Side-chain substitutions in a minibinder against an antitoxin toxin-binding domain

The target is a protein from Pseudomonadota that contains an antitoxin Xre/MbcA/ParS-like toxin-binding domain.

Target sequence: MNQPLFNTVSDDYIGFHKEGVKKVVNFLNFHNNEVSKATGQTVKSIRYDERMPRELKERLEEIGNLINLTANYFQGDLEKTTLWFNTRNPLLGDMSPKEMIAFGRYEKLRKFILNAISGIKP

Starting binder, 88 residues: MSKKERDEKKREEALKLLEEMMEILSKDPKFEQLYRAVAISYNAIKSAKDVKSTVRNAIKKLFMDAAIYSDLPEEIKERLKKLLKLVQ

Backbone model:
Amino acid sequence: MNQPLFNTVSDDYIGFHKEGVKKVVNFLNFHNNEVSKATGQTVKSIRYDERMPRELKERLEEIGNLINLTANYFQGDLEKTTLWFNTRNPLLGDMSPKEMIAFGRYEKLRKFILNAISGIKP
Amino acid sequence: MSKKERDEKKREEALKLLEEMMEILSKDPKFEQLYRAVAISYNAIKSAKDVKSTVRNAIKKLFMDAAIYSDLPEEIKERLKKLLKLVQ
């Protein structure tokens, strides 16, 4: 099947664009300390209402977009996507993608996923 | 050893490991999707012009595809580790 271009914005499989970035936190099953490390926000500043810090929202949106891209790779299968994010991977230093995000290693995870999906050579 | 010789040895070892994995995975239908992913990687590496990059990319995709199985046979895990060494 020929695809004209790699899609950098995929369908919203986890629904965060319509229902808010808490969907990202729920998908990852993060506690506040994990959200804090993943986003660089203090635990006290974490909230999901209209007073949500802009940087918290933006970082969760980035993570949500990466989850949606991964779900697109698995043809919209959220069960496979969830399992993948929770499974330790030797190419990620034996961390799961969820752990990579929780420890602030989002950029390394993003590069891994983009390379694996697109076949981009290092 | 020349670069061409190193690449051809890498191709040969990757193909042997992938072929063994296909035999192991074919024994249990629950691995049919992973079997097909391994077969695709095998064919890509067999016909590759750029062996080094093709092997590296194939292994990245296989580790992504394999990560959704919590009950992979130990023989498969061993061969994935050997494949990983080929690209390090």

The site on the target comprises helical segments bearing Tyr73, Phe74, Trp84 and Phe112, the loop from Thr87 to Leu91, and the tail ending at Pro122. The binder meets it mainly through its third helix. All structures and outcomes described here are computational predictions, and none comes from an assay. Each step is compared with the parent sequence, meaning the best design up to that point.

1. The first step is S53W/F63H/M64I. Binder Ser53 has no stable contact, Phe63 lies against target Pro90 and Leu91, and Met64 against target Tyr73, Phe74 and Trp84. The variant is predicted to behave as a compromised binder and is discarded. It cannot be placed reliably on the target. Altering two hydrophobic contact residues may be responsible, but the three effects cannot be separated.

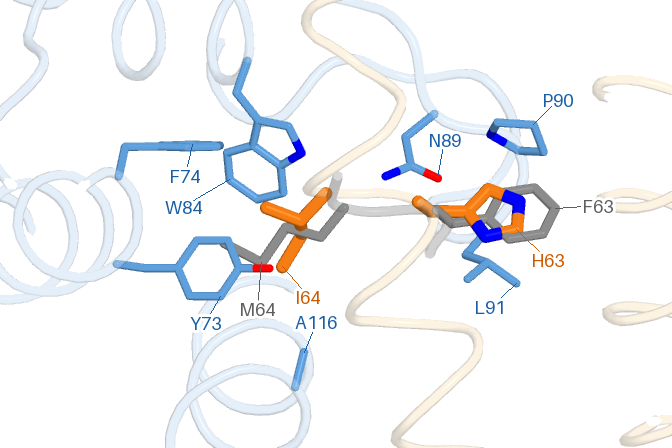
M64I and F63H near target Tyr73, Trp84, Pro90 and Leu91, with old side chains gray, new ones orange and target residues blue. Only one of the repeated predictions is pictured each time, with dashes for its possible hydrogen bonds; a bond that most other predictions lack is treated as absent in the text.

2. K60I replaces a third-helix lysine that only grazes target Leu91, Phe112, Asn115 and Ala116. The complex shows improved predicted binding, and the variant becomes the parent sequence. Ile60 settles against target Phe112, Asn115 and Ala116. Binder Met64 also reaches Ala116, although its backbone hydrogen bond to target Trp84 is lost, as is the packing of binder Asn57 on target Gly119. A compact hydrocarbon probably suits this largely nonpolar patch better than a flexible, charged chain.

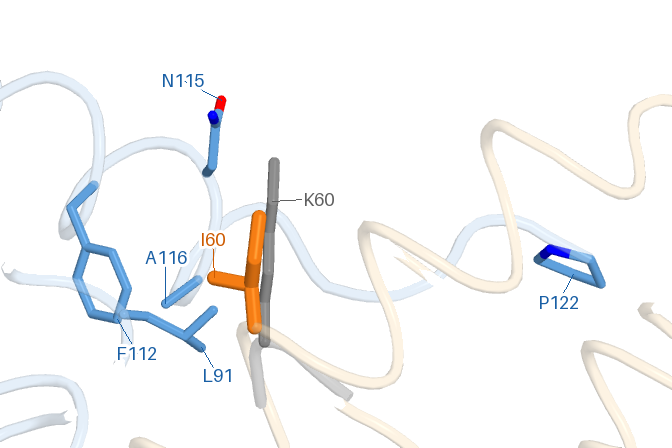
K60I beside target Phe112, Asn115 and Ala116.

3. In T54R/M64T/A67D, the outgoing Met64 contacts target Tyr73, Phe74, Trp84, Ala116 and Ile117, while binder Thr54 skims target Ile120 and binder Ala67 skims target Trp84 and Thr87. Versus the parent sequence, the variant is predicted to bind far worse and is dropped. No dependable binding geometry emerges. A shorter, polar residue at 64 and a charge near the target tryptophan are both plausible causes.

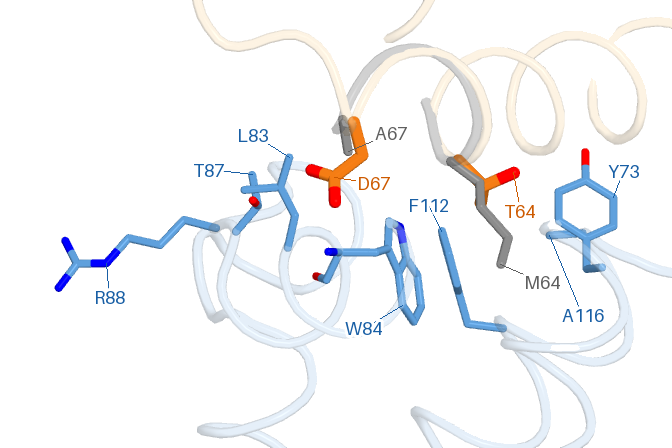
M64T and A67D laid onto the earlier design's pose, near target Tyr73, Trp84 and Thr87.

4. I60E/D65E changes the isoleucine at the target's Phe112 patch and an aspartate that hydrogen-bonds to target Tyr73. In the model this variant is a severely compromised binder, and it is not kept. Its position on the target is uncertain. Burying a carboxylate at 60 would be costly, and the longer acid at 65 may miss the tyrosine.

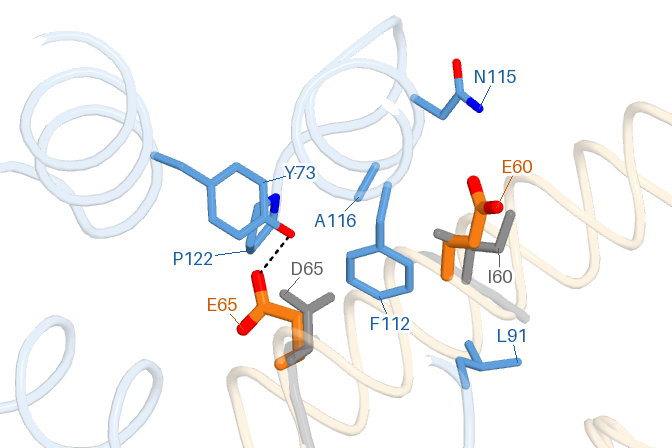
I60E and D65E with target Tyr73, Phe112, Asn115 and Ala116.

5. D65S alters only the binder's Asp65, the hydrogen-bond partner of target Tyr73. Following this substitution, predicted binding is greatly impaired, and the parent sequence stands. Again there is no reliable placement. Serine can form hydrogen bonds but may be too short to make this one.

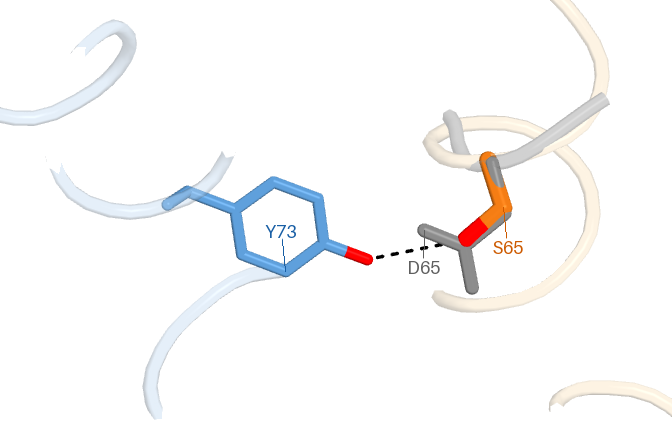
D65S opposite target Tyr73.

6. I60T exchanges the isoleucine resting on target Phe112, Asn115 and Ala116 for another β-branched residue. It is predicted to bind far worse than the parent sequence and is rejected. Of those contacts, Thr60 keeps only Ala116. Branching is evidently insufficient, perhaps because threonine offers less hydrocarbon and brings a hydroxyl to a nonpolar surface.

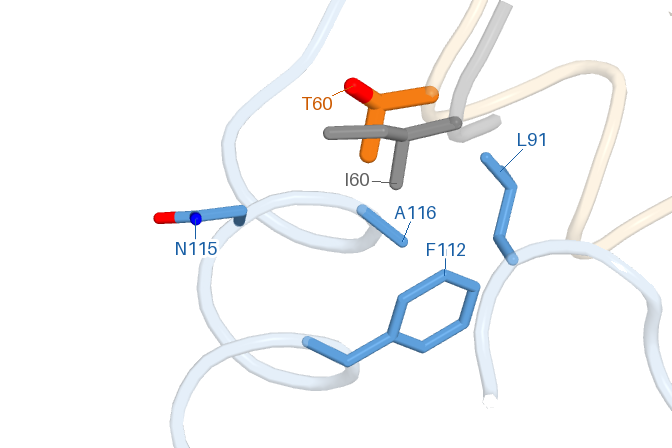
I60T facing target Leu91, Phe112, Asn115 and Ala116.

7. S70P falls in the loop after the binder's third helix, where serine has no persistent target contact. The variant is modelled as an improved binder and is carried forward. Pro70 rests on target Leu83 and binder Ala67 closes on target Thr87, while binder Ile60 loses target Asn115. Proline probably contributes a small nonpolar surface and may also stiffen the loop.

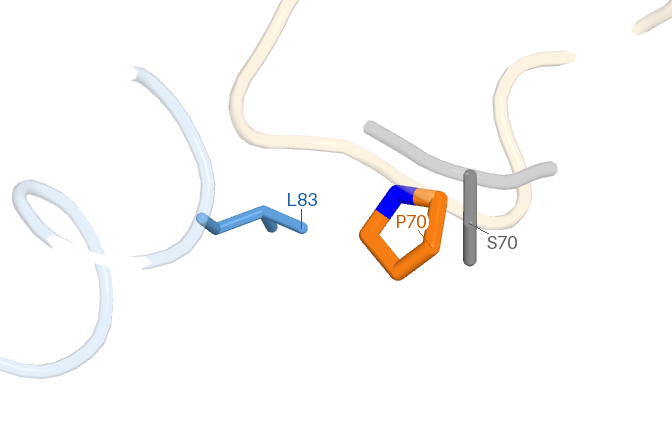
S70P next to target Leu83.

8. A48Y enlarges a binder loop residue that lightly touches target Pro122. The complex shows much poorer predicted binding, so alanine stays. Yet Tyr48 lies along target Ile120, Lys121 and Pro122, and binder Ile60 and Met64 recover their respective links to target Asn115 and Trp84. The contacts do not explain the decline.

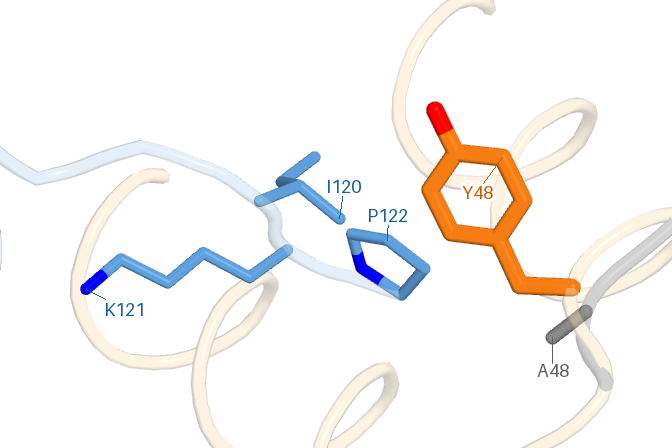
A48Y with target Ile120, Lys121 and Pro122, the old binder laid onto the new pose.

9. A44N/I60L/I68V changes three packing residues: binder Ala44 meets target Ile120, Ile60 meets target Phe112 and Ala116, and Ile68 meets target Phe74, Lys80 and Trp84. Against the parent sequence, the variant is expected to bind far worse and is set aside. Leu60 still covers its patch, but Asn44 leaves Ile120 and the shorter Val68 no longer reaches Lys80. Binder Lys61 also loses its hydrogen bond to target Tyr73. The damage may be cumulative.

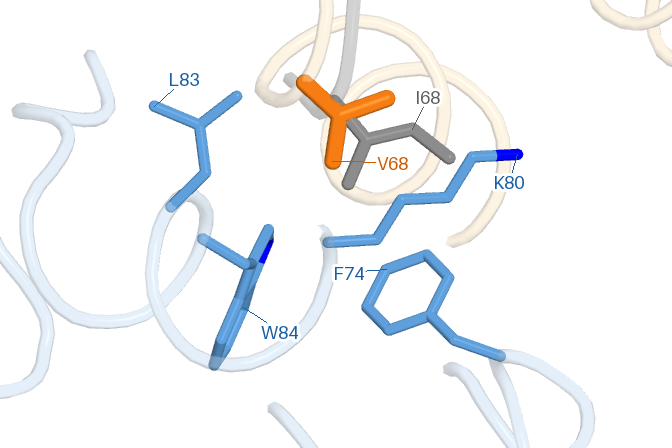
I68V among target Phe74, Lys80, Leu83 and Trp84.

10. In A44L/A67L/L84F, the outgoing binder residues contact target Ile120, Thr87 and the Pro90–Leu91 pair, respectively. The variant is computed to be a much weaker binder and is abandoned. Leu67 adds a backbone hydrogen bond to target Thr87 and reaches Asn89, but Leu44 loses target Ile120 and Phe84 retains only target Leu91. The binder shifts on the target, suggesting that the combined bulk does not fit the original arrangement.

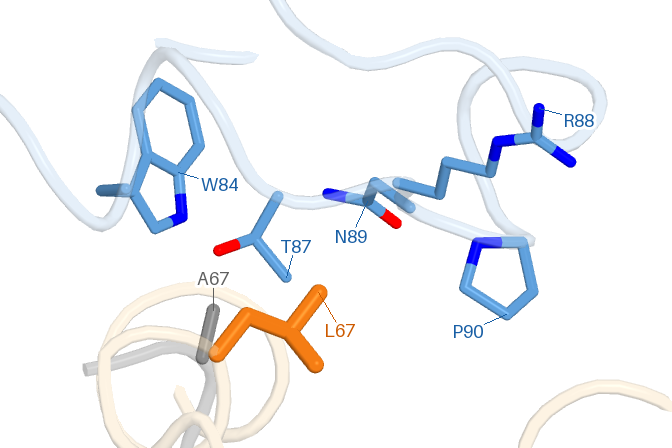
A67L near target Trp84, Thr87 and Asn89.

11. I40E/F63Y replaces a second-helix isoleucine that brushes target Ile120 and the phenylalanine on target Pro90 and Leu91. Predicted binding improves, and both substitutions enter the parent sequence. Glu40 has no stable contact, while Tyr63 preserves the ring's packing. Binder Ile60 regains target Asn115, and binder Ala67 gains contact with target Trp84 and a backbone hydrogen bond to Thr87. The third helix may sit more snugly, though neither substitution can be credited alone.

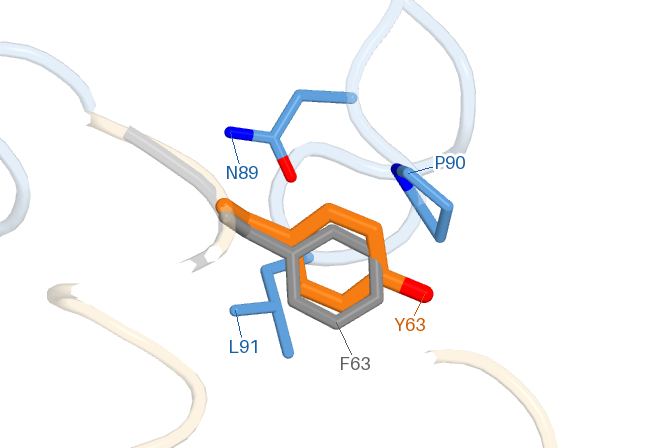
F63Y beside target Asn89, Pro90 and Leu91.

12. S41V/A44V/A48I enlarges three residues facing the target's tail, where binder Ser41 grazes Ile120, Ala44 contacts it, and Ala48 contacts Pro122. The variant is predicted to bind far worse than the parent sequence, which is retained. The valines preserve the old contacts, but Ile48 disengages and binder Ala67 loses target Trp84 and Thr87. Added bulk near the tail may unseat the far end of the third helix.

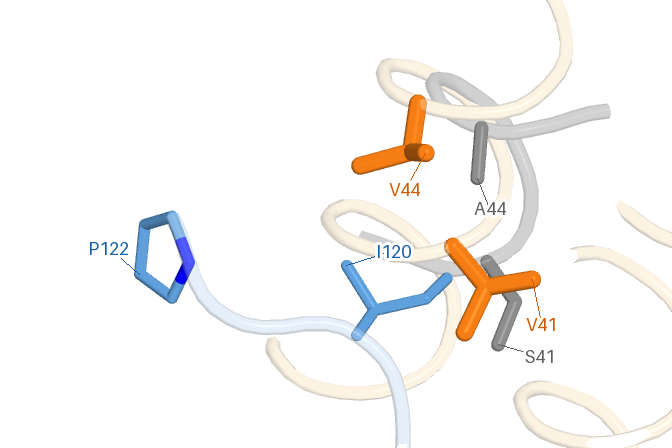
A44V and S41V with target Ile120 and Pro122.

13. I60G removes the side chain that contacts target Phe112, Asn115 and Ala116. The variant behaves as a compromised binder in the prediction and is not adopted. Gly60 scarcely reaches the patch, although binder Met64 gains target Ile117. Lost packing is a likely cause. The penalty is milder than that of threonine in an earlier parent sequence, so size alone does not account for this position's preferences.

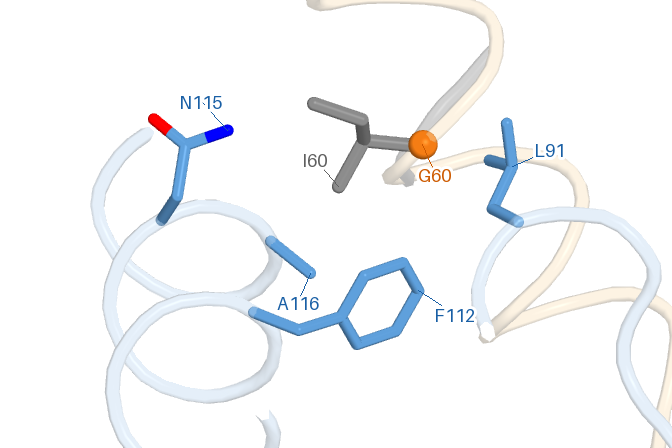
I60G opposite target Leu91, Phe112, Asn115 and Ala116.

14. S47A/T54I alters two marginal contacts, binder Ser47 with target Pro122 and binder Thr54 with the target's tail from Ile120 to Pro122. Predicted binding is essentially unchanged, and the parent sequence is kept. Ala47 makes no lasting contact, Ile54 lies against target Ile120 and Lys121, and binder Lys61 meets target Gly119. This extra packing at the edge appears to bring no net benefit.

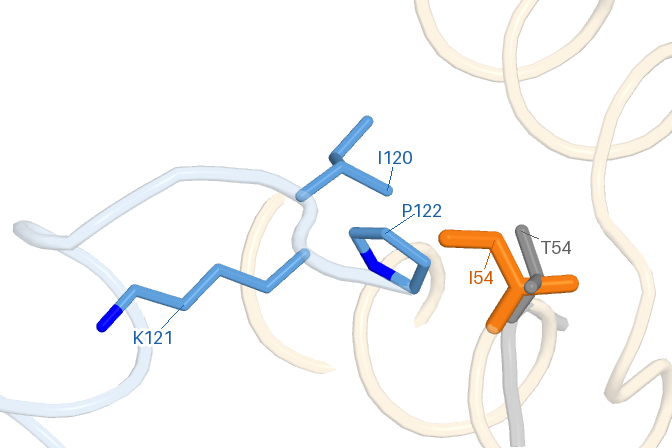
T54I alongside target Ile120, Lys121 and Pro122.

15. In A39E/M64F/D65N, binder Ala39 has no stable contact, Met64 touches target Tyr73, Phe74, Trp84 and Ala116, and Asp65 hydrogen-bonds to Tyr73. The variant is predicted to bind better than the parent sequence and replaces it. Phe64 keeps the methionine's partners, adds target Phe112, Ile113 and Ile117, and forms a backbone hydrogen bond to Trp84. Asn65 both bonds to and rests against Tyr73, which binder Lys61 releases. Glu39 makes no contact, but binder Gln33 now meets target Phe74, and binder Glu40 lies against target Ile120 and hydrogen-bonds to its backbone. Fuller occupation of the aromatic pocket is a plausible explanation, although M64F is not tested alone.

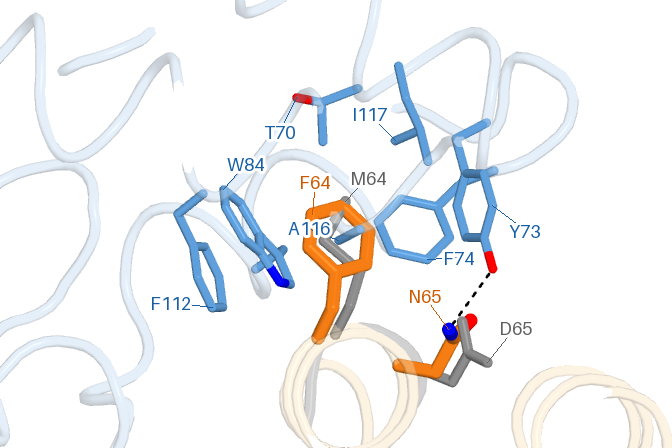
M64F and D65N among target Tyr73, Phe74, Trp84, Phe112 and Ile117.

16. S47A, now on its own, replaces the second-helix serine that skims target Pro122. The variant is modelled as roughly equivalent to the parent sequence and is not carried forward. Ala47 rests against Pro122, but this small peripheral contact seems to matter little.

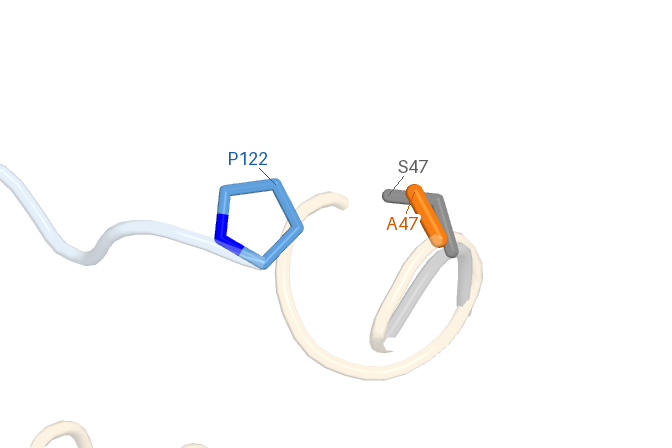
S47A next to target Pro122.

17. E40I restores the starting residue in place of the glutamate that contacts target Ile120 and hydrogen-bonds to its backbone. The complex shows impaired predicted binding, so Glu40 remains. Ile40 has no stable contact, and binder Ala44, Ala48 and Ile60 lose target Ile120, Pro122 and Asn115, respectively, although binder Gln33 gains a hydrogen bond to target Lys80. In this background, glutamate probably holds the tail in place through a bond that the isoleucine side chain cannot make.

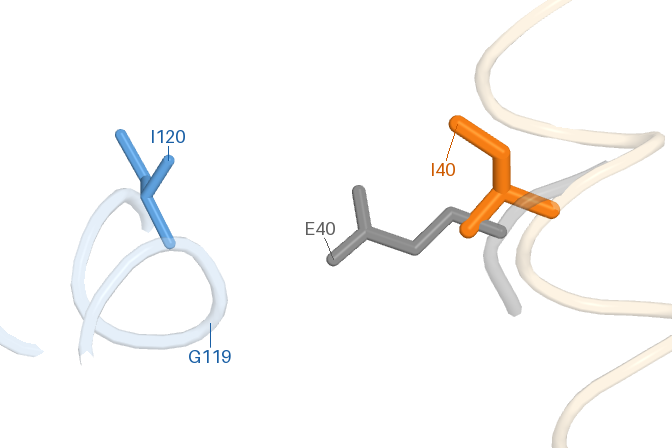
E40I near target Gly119 and Ile120.

The best design overall is that of step 15, carrying A39E/I40E/K60I/F63Y/M64F/D65N/S70P. It is predicted to bind far better than the starting design, and its interface is modelled with confidence.

Final binder: MSKKERDEKKREEALKLLEEMMEILSKDPKFEQLYRAVEESYNAIKSAKDVKSTVRNAIIKLYFNAAIYPDLPEEIKERLKKLLKLVQ

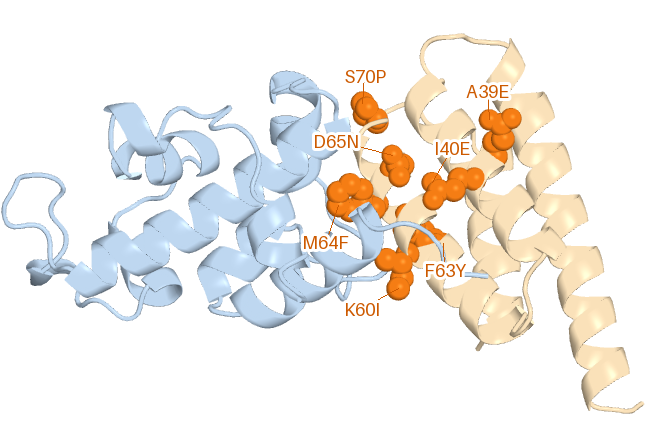
The whole final complex, with the target pale blue, the binder pale orange and side chains that differ from the start as orange spheres.

The predictions favor a binder whose third helix presents closely fitted hydrophobic side chains. These are isoleucine at 60 against target Phe112 and Ala116, phenylalanine at 64 in the pocket lined by target Tyr73, Phe74 and Trp84, an aromatic ring at 63 on target Pro90 and Leu91, and isoleucine at 68 against target Phe74, Lys80 and Trp84. Binder Ala67, Pro70 and Leu84 complete the surface at target Thr87, Leu83 and Leu91, respectively. The favored polar residues are asparagine or aspartate at 65 for target Tyr73 and glutamate at 40 for the backbone of target Ile120, while binder Lys61 bonds to the backbone of target Ala116 and Ser118. Single substitutions support the choices at 40, 60 and 70 directly, whereas those at 63, 64 and 68 rest on combined changes.

The predictions disfavor polar residues or glycine at 60, serine at 65 and tyrosine at 48. Every variant that enlarges the binder's alanines at 44, 48 or 67 also fares much worse, though mostly in combination with other changes. Added contact with the target's tail from binder positions 47 and 54 brings no evident gain in predicted binding.